# Mutations in a helical minibinder against ribosomal protein L17

A glutamate stands out among the arginines, lysines and hydrophobic side chains of this mostly helical site on 50S ribosomal protein L17 from the Parcubacteria group. All structures and effects described here are computed predictions, and real binding may differ.

Target sequence: MRHRKKRAILDRKSGPRTGLLRSLFRALITYGHITTTTARAKAVRAMAEKALSTASTPTLSHRRILIELTGSPQLVARTIETAKKYEHRNSGYIRIYRRMHRKGDGAQTVTVTLLHN

The starting binder, two helices totalling 68 residues: DKEELEEELRVLIIIVIMYIAMLNEILRDDGDSEEGKELIREILESIRSKIEEIEEVLEELEEAEENQ

Predicted complex (target, then binder):
């Protein structure tokens, strides 16, 4: 019996919902630092801590997780390379610095930085 | 193919867990509640989308078992 129920291969727009965080993570891995709002910085730090911890053991299962999280196989490779720099560390990859000279207009930005060995 | 669907299911569940960890970090910051709430809503919608993907994979697994 032939059955026509097959999984839709249409890409639904799941990427746009977290696309900002994915872009910030990409910039963080690429340049080593980003400047953004405090709320986004905390979310990106949480994402990056999990991603770098997962990337420190680059099994096939972990690669699949990283691809799903980041949306980019090329970014996964870069993330794995970055994780090698912290091979003897399990946490503390990222630090957030508050900006000192704001105008006090309520805009709150911080710098998120990958720590180096 | 059944083994591949089971692996996809495991990956999707782990992604949901990671999204929840991200929500917990945002919830600790009371100083950015307006922007934090917007980010929380976006992450919750991403979790909802992943749960729908999980349900689709479960249906495919049941159909794959029917074809045995």
């Amino acid at each position: 019996m032939r059955h026509r129920k097959k999984r839709a291969i249409l890409d639904r727009k799941s990427g746009p919902r977290t696309g900002l965080l994915r872009s910030l993570f990409r910039a963080l891995i690429t340049y080593g630092h980003i400047t953004t709002t405090t709320a986004r910085a905390k979310a990106v730090r949480a994402m990056a801590e999990k991603a770098l911890s997962t990337a420190s053991t680059p099994t096939l299962s972990h690669r699949r997780i990283l691809i799903e999280l980041t949306g980019s196989p090329q970014l996964v490779a870069r993330t794995i390379e970055t994780a090698k720099k912290y091979e003897h560390r399990n946490s503390g990859y990222i630090r957030i610095y508050r900006r000192m000279h704001r105008k006090g207009d309520g805009a709150q930005t911080v710098t998120v930085t990958l720590l180096h060995n | 193919d059944k083994e591949e669907l089971e692996e996809e299911l495991r990956v999707l569940i782990i992604i949901v867990i990671m999204y929840i960890a991200m929500l917990n970090e945002i919830l600790r910051d009371d100083g950015d509640s307006e922007e934090g709430k917007e980010l929380i809503r976006e992450i919750l919608e991403s979790i909802r989308s992943k749960i729908e993907e999980i349900e689709e994979v479960l249906e495919e697994l049941e159909e794959a078992e029917e074809n045995q």

Each variant is made from the best design so far and compared with it. All mutations are in the binder.

## Alanine in place of Glu7, aspartate in place of Glu42

Glu7 hydrogen-bonds to target Ser61, and Glu42 grazes target Arg17. With these two mutations, predicted binding gets much better, and both are carried forward. Ala7 only brushes target Arg64, while Asp42 packs against Arg17. The shorter acid may fit that arginine better, though either mutation could be responsible.

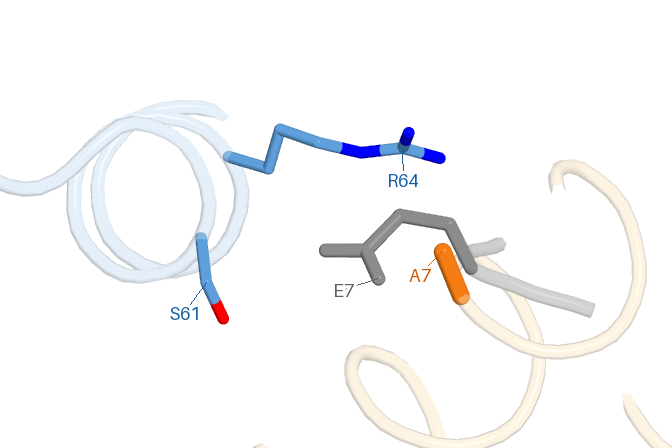
Alanine in place of Glu7 near target Ser61 and Arg64, with the old side chain gray, the new one orange and target residues blue. In every panel, a dashed line is a polar contact in that particular model; the text follows the consensus of the predictions, so the two can differ.

## Phenylalanine in place of Leu12, arginine in place of Glu25

Leu12 brushes target Glu68; Glu25 packs against target Lys42 and Ala46 and forms a salt bridge with Arg45. If the binder takes both mutations, the complex is expected to form far less readily. The model cannot place it reliably. Charge reversal beside Arg45 is a plausible cause, but the bulky phenylalanine may contribute.

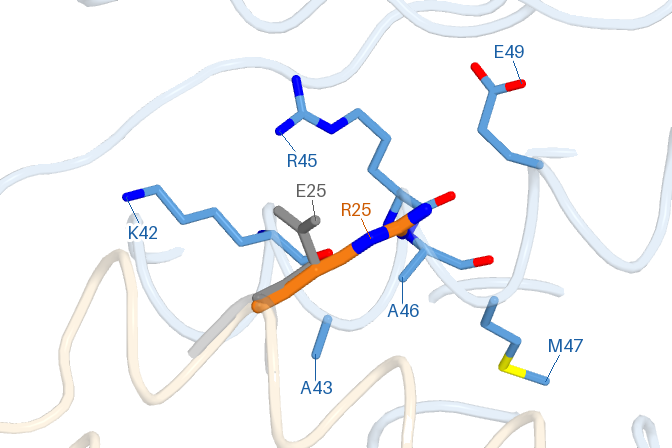
Arginine in place of Glu25, overlaid on the earlier pose near target Lys42, Arg45 and Ala46.

## Glutamate in place of Arg10

Arg10 has no lasting contact with the target. After this mutation, the binder shows a large loss in predicted affinity. Glu10 grazes target Ser61, binder Met18 trades target Ile65 for Met47, and binder Met22 gains target Ala43. These changes do not clearly explain the loss.

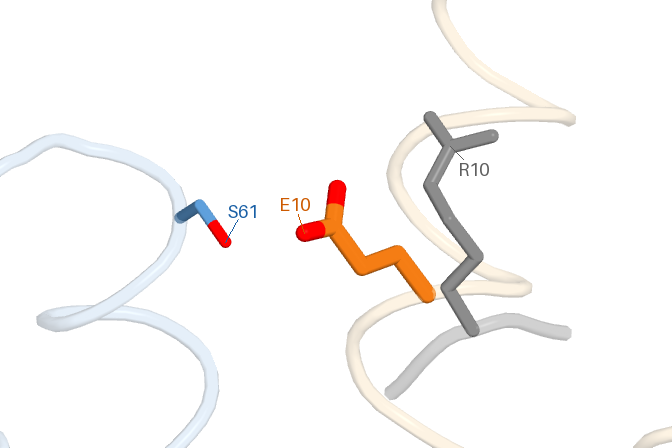
Glutamate in place of Arg10, with target Ser61.

## Glutamine in place of Asp42

Asp42 rests against target Arg17. Carrying glutamine, the binder is predicted to bind worse. Gln42 only skims Arg17, and binder Leu39 loses target Leu21. Since glutamate also made scant contact here, the position probably favors a side chain both short and acidic.

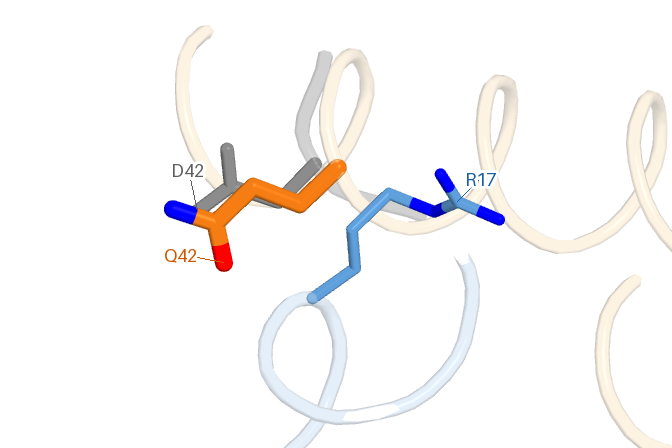
Glutamine in place of Asp42, with target Arg17.

## Leucine in place of Ile26

Ile26 packs against target Ala43. With leucine, modelled binding stays about where it was, and isoleucine is kept. Leu26 also reaches target Ala39, while binder Leu39 loses target Leu21. This shallow alanine surface seems to accept either hydrophobic shape.

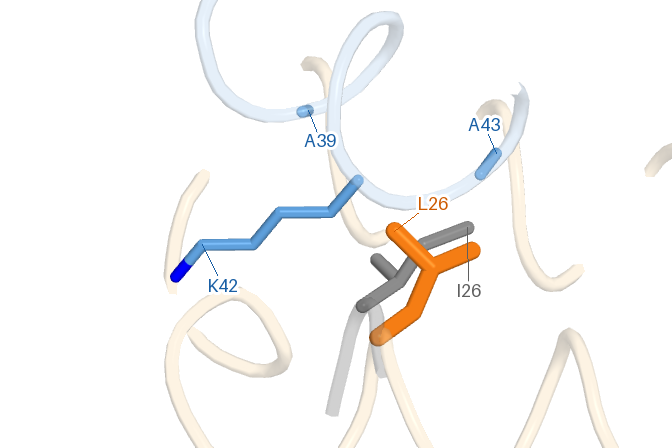
Leucine in place of Ile26, with target Ala39, Lys42 and Ala43.

## Glutamine in place of Glu53

Glu53 lies close to the like charge of target Glu68. If it becomes glutamine, the complex is expected to form about as readily, so Glu53 stays. Gln53 hardly touches Glu68, and the repulsion it removes appears to cost little.

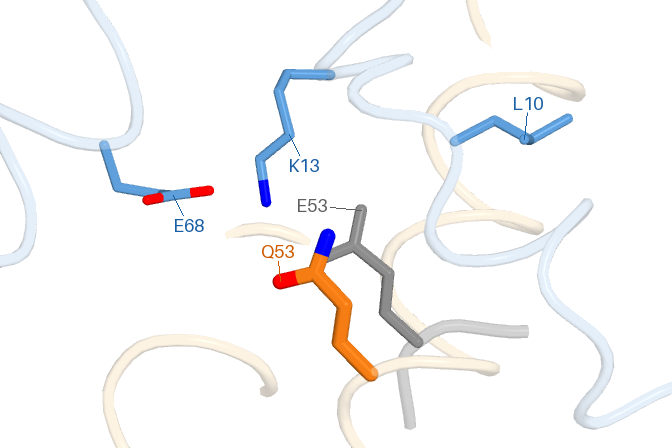
Glutamine in place of Glu53, with target Leu10, Lys13 and Glu68.

## Histidine in place of Ala7, alanine in place of Glu8, lysine in place of Leu39

Ala7 brushes target Arg64, Glu8 forms a salt bridge with target Arg7, and Leu39 packs against target Leu21, Ala39 and Arg40. After all three mutations, predicted affinity falls steeply, and no dependable binding arrangement emerges. Lysine would bring positive charge into a greasy contact beside an arginine, but the lost salt bridge or the larger histidine could also matter.

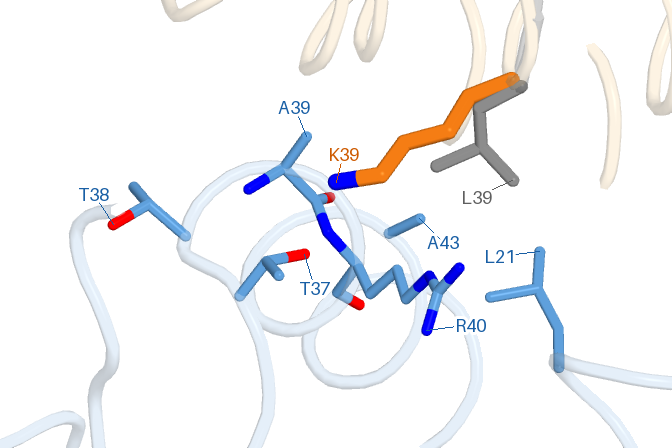
Lysine in place of Leu39, overlaid on the earlier pose near target Leu21, Ala39 and Arg40.

## Leucine in place of Met22

Met22 lies on target Ala46 and Met47. Carrying leucine, the binder is computed to bind worse. Leu22 keeps both partners, but the binder shifts. Its Glu38 pairs with target Arg40, its Asp42 meets target Gly19 and the Leu20 backbone, and its Glu25 loses the salt bridge to target Arg45. Branched leucine may fit less comfortably than flexible methionine.

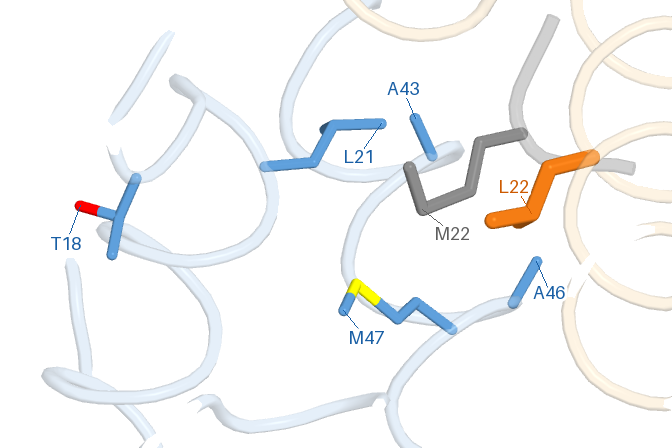
Leucine in place of Met22, with target Ala43, Ala46 and Met47.

## Valine in place of Asp30

Asp30, in the loop between the helices, touches target Ala39 and forms a salt bridge with target Lys42. With valine, predicted binding gets worse. Val30 retains only the Ala39 contact, suggesting that the charge pair matters.

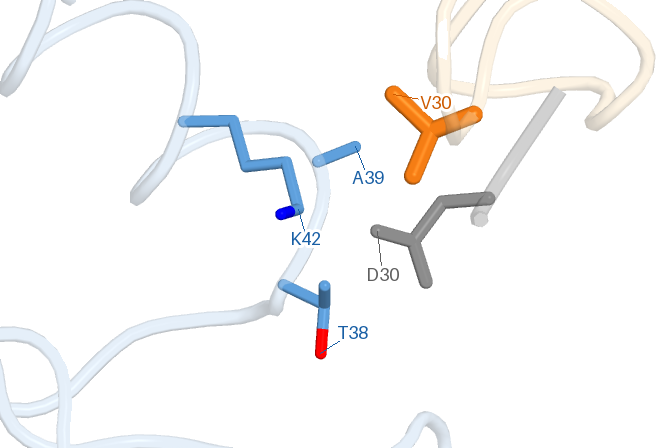
Valine in place of Asp30, with target Thr38, Ala39 and Lys42.

## Glutamate in place of Met18

Met18 packs against target Lys50, Ile65 and Leu69. If it becomes glutamate, the complex is expected to form much less readily. The binder's position becomes uncertain. Burying a carboxylate against hydrophobic side chains probably costs more than pairing with Lys50 could repay.

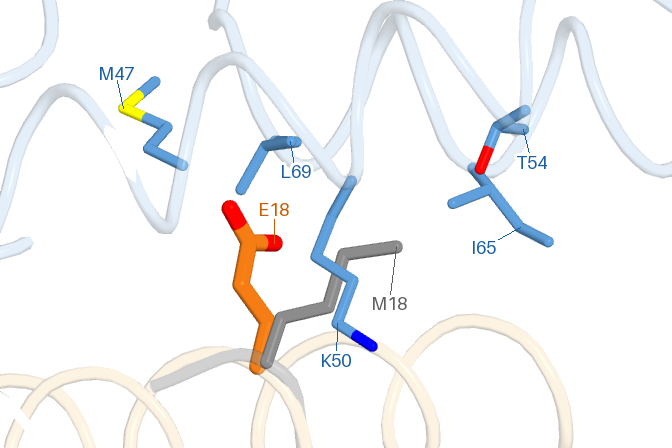
Glutamate in place of Met18, overlaid on the earlier pose near target Lys50, Ile65 and Leu69.

## Isoleucine in place of Met18

The starting point is again Met18 against target Lys50, Ile65 and Leu69. After this mutation, the binder gains predicted affinity, and Ile18 is carried forward. It keeps Lys50 and Leu69 but loses Ile65, and binder Leu39 loses target Leu21. The contacts do not explain the gain, though a less flexible hydrophobic side chain may pay a smaller price for settling into place.

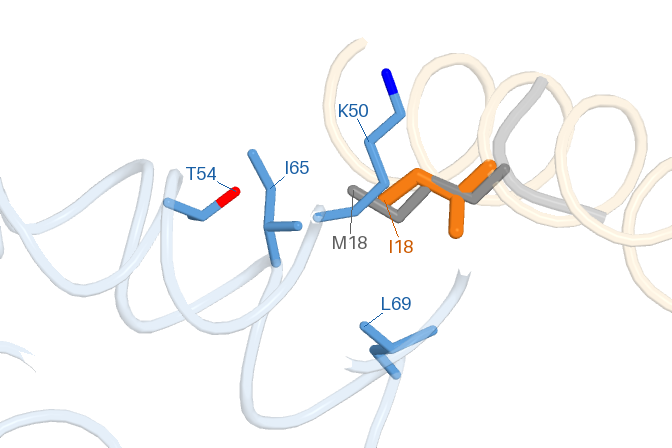
Isoleucine in place of Met18, with target Lys50, Ile65 and Leu69.

## Glutamate in place of Asp29, glutamine in place of Glu53

Asp29 forms a salt bridge with target Lys42, and Glu53 still sits near target Glu68. Carrying both mutations, the binder is predicted to bind much like the best design so far, and neither is retained. Glu29 preserves the salt bridge and Gln53 grazes Glu68. The flexible lysine can apparently reach either acid.

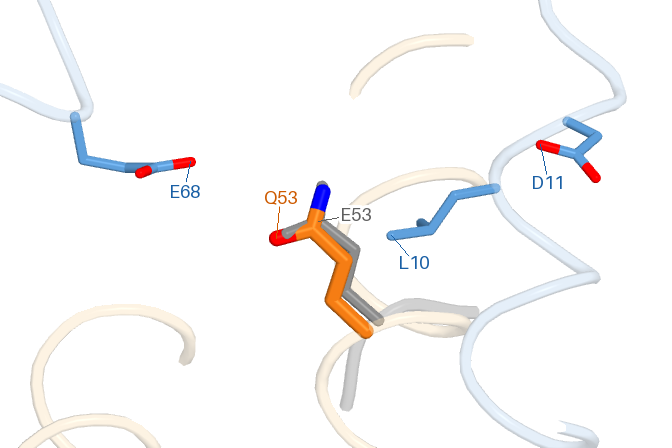
Glutamine in place of Glu53, with target Leu10, Asp11 and Glu68.

## Aspartate in place of Glu35, glutamate in place of Ser49, isoleucine in place of Val57

Glu35 packs against target Thr37 and Arg40, with a hydrogen bond to the first and a salt bridge to the second. Ser49 and Val57 brush target Ser14 and Arg7, respectively. With these mutations, modelled binding gets better, and all three are carried forward. Asp35 keeps the glutamate's contacts, Glu49 forms a salt bridge with target Arg17, and Ile57 has no stable partner. Binder Leu39 also regains target Leu21. The new charge pair may help, but no variant isolates it.

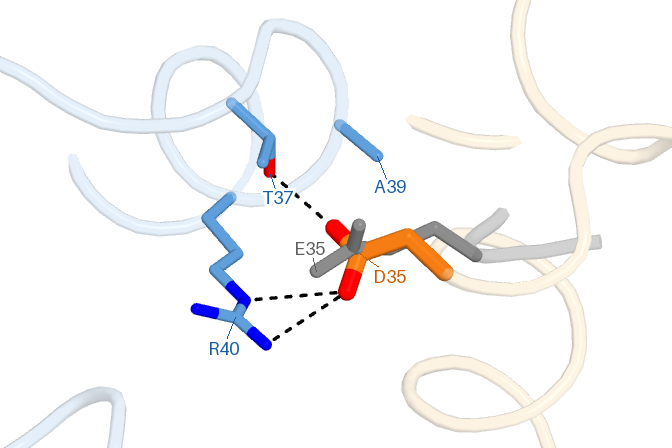
Aspartate in place of Glu35, with target Thr37, Ala39 and Arg40.

## Lysine in place of Glu4, glutamine in place of Glu62, isoleucine in place of Glu66

Glu4 forms a salt bridge with target Arg64, while Glu62 and Glu66 make no persistent contact. If the binder takes these mutations, the complex is expected to form about as readily, and they are set aside. None of the new residues engages the target steadily, so this peripheral salt bridge seems dispensable.

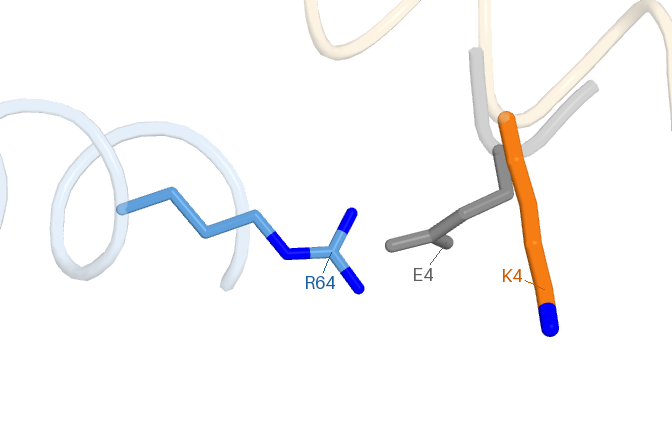
Lysine in place of Glu4, with target Arg64.

## Arginine in place of Ile15

Ile15 packs against target Ile65, Glu68 and Leu69. After this mutation, the binder shows a large drop in predicted affinity, and the model settles on no convincing complex. Although Glu68 offers an opposite charge, a long, charged side chain probably disrupts the hydrophobic packing beside it.

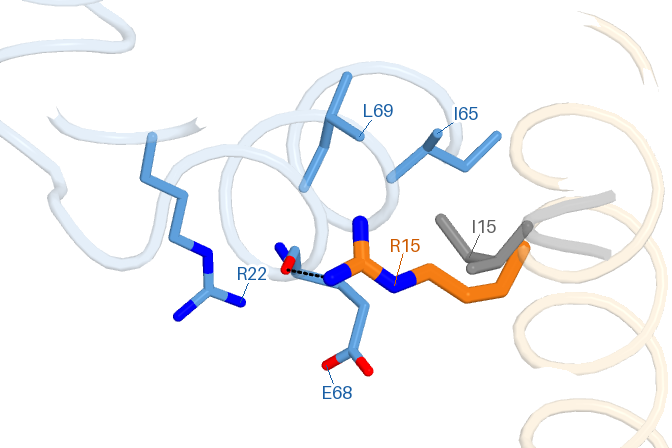
Arginine in place of Ile15, overlaid on the earlier pose near target Arg22, Ile65, Glu68 and Leu69.

## Tryptophan in place of Asp29, glutamate in place of Asp30, tyrosine in place of Ser46

Both aspartates form salt bridges with target Lys42, and Asp30 also packs against target Thr38 and Ala39. Ser46 grazes target Arg17 and Thr18. Carrying all three mutations, the binder is predicted to bind worse. Trp29 rests on Lys42, and Glu30 loses steady contact. Tyr46 packs against Thr18 and hydrogen-bonds to target Glu68, which binder Glu53 no longer approaches. Losing both salt bridges may outweigh these new contacts, though the effects cannot be separated.

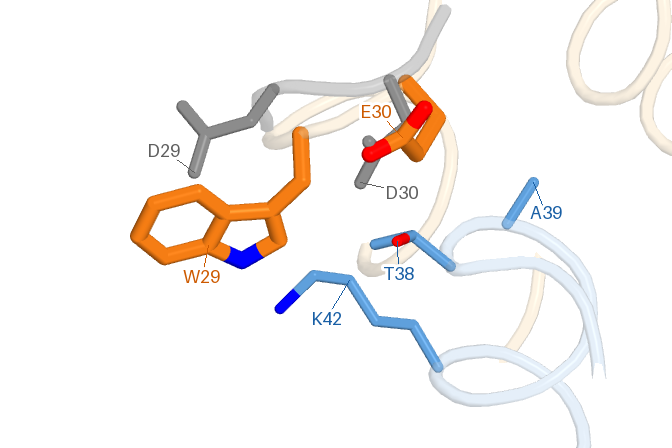
Tryptophan in place of Asp29 and glutamate in place of Asp30, with target Thr38, Ala39 and Lys42.

## What the predictions favor

The best design overall carries Ala7, Ile18, Asp35, Asp42, Glu49 and Ile57. Its interface is modelled with confidence, and it is predicted to bind far better than the starting design.

Final sequence: DKEELEAELRVLIIIVIIYIAMLNEILRDDGDSEDGKELIRDILESIREKIEEIEEILEELEEAEENQ

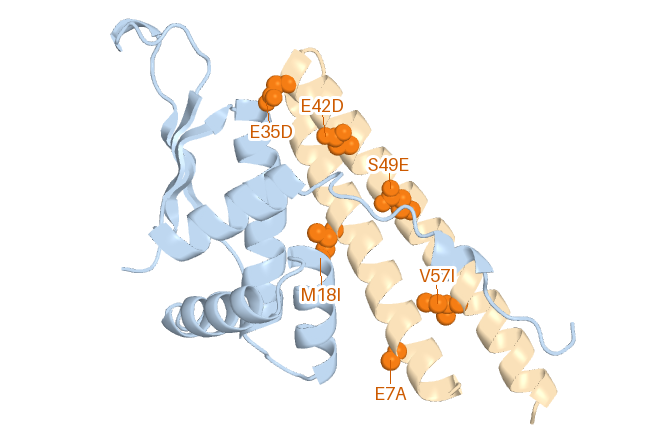
The final complex, with the target pale blue, the binder pale orange and side chains that differ from the start as orange spheres.

The predictions favor a hydrophobic core flanked by acids. Binder Val11, Ile14, Ile15 and Ile18 cover the target's Ile65 and Leu69 patch, with isoleucine preferred to methionine at position 18. Binder Met22, preferred to leucine, lies on target Ala46 and Met47. Either isoleucine or leucine at binder position 26 suits target Ala43, and binder Leu39 and Ile43 meet target Leu21.

Around this core, the binder's acids face the target's basic residues: Glu25 meets Arg45, Asp29 and Asp30 meet Lys42, Asp35 meets Arg40, and Asp42 and Glu49 meet Arg17. Binder Lys50 pairs with the target's Glu68, while neutralizing the nearby binder Glu53 brings no predicted benefit.

The models argue against arginine at binder position 15, glutamate at 18 or 10, and replacing Asp30 or Asp42 with the neutral residues tried. Positive charge at 25 or 39 also looks unfavorable, although that evidence comes only from combined mutations.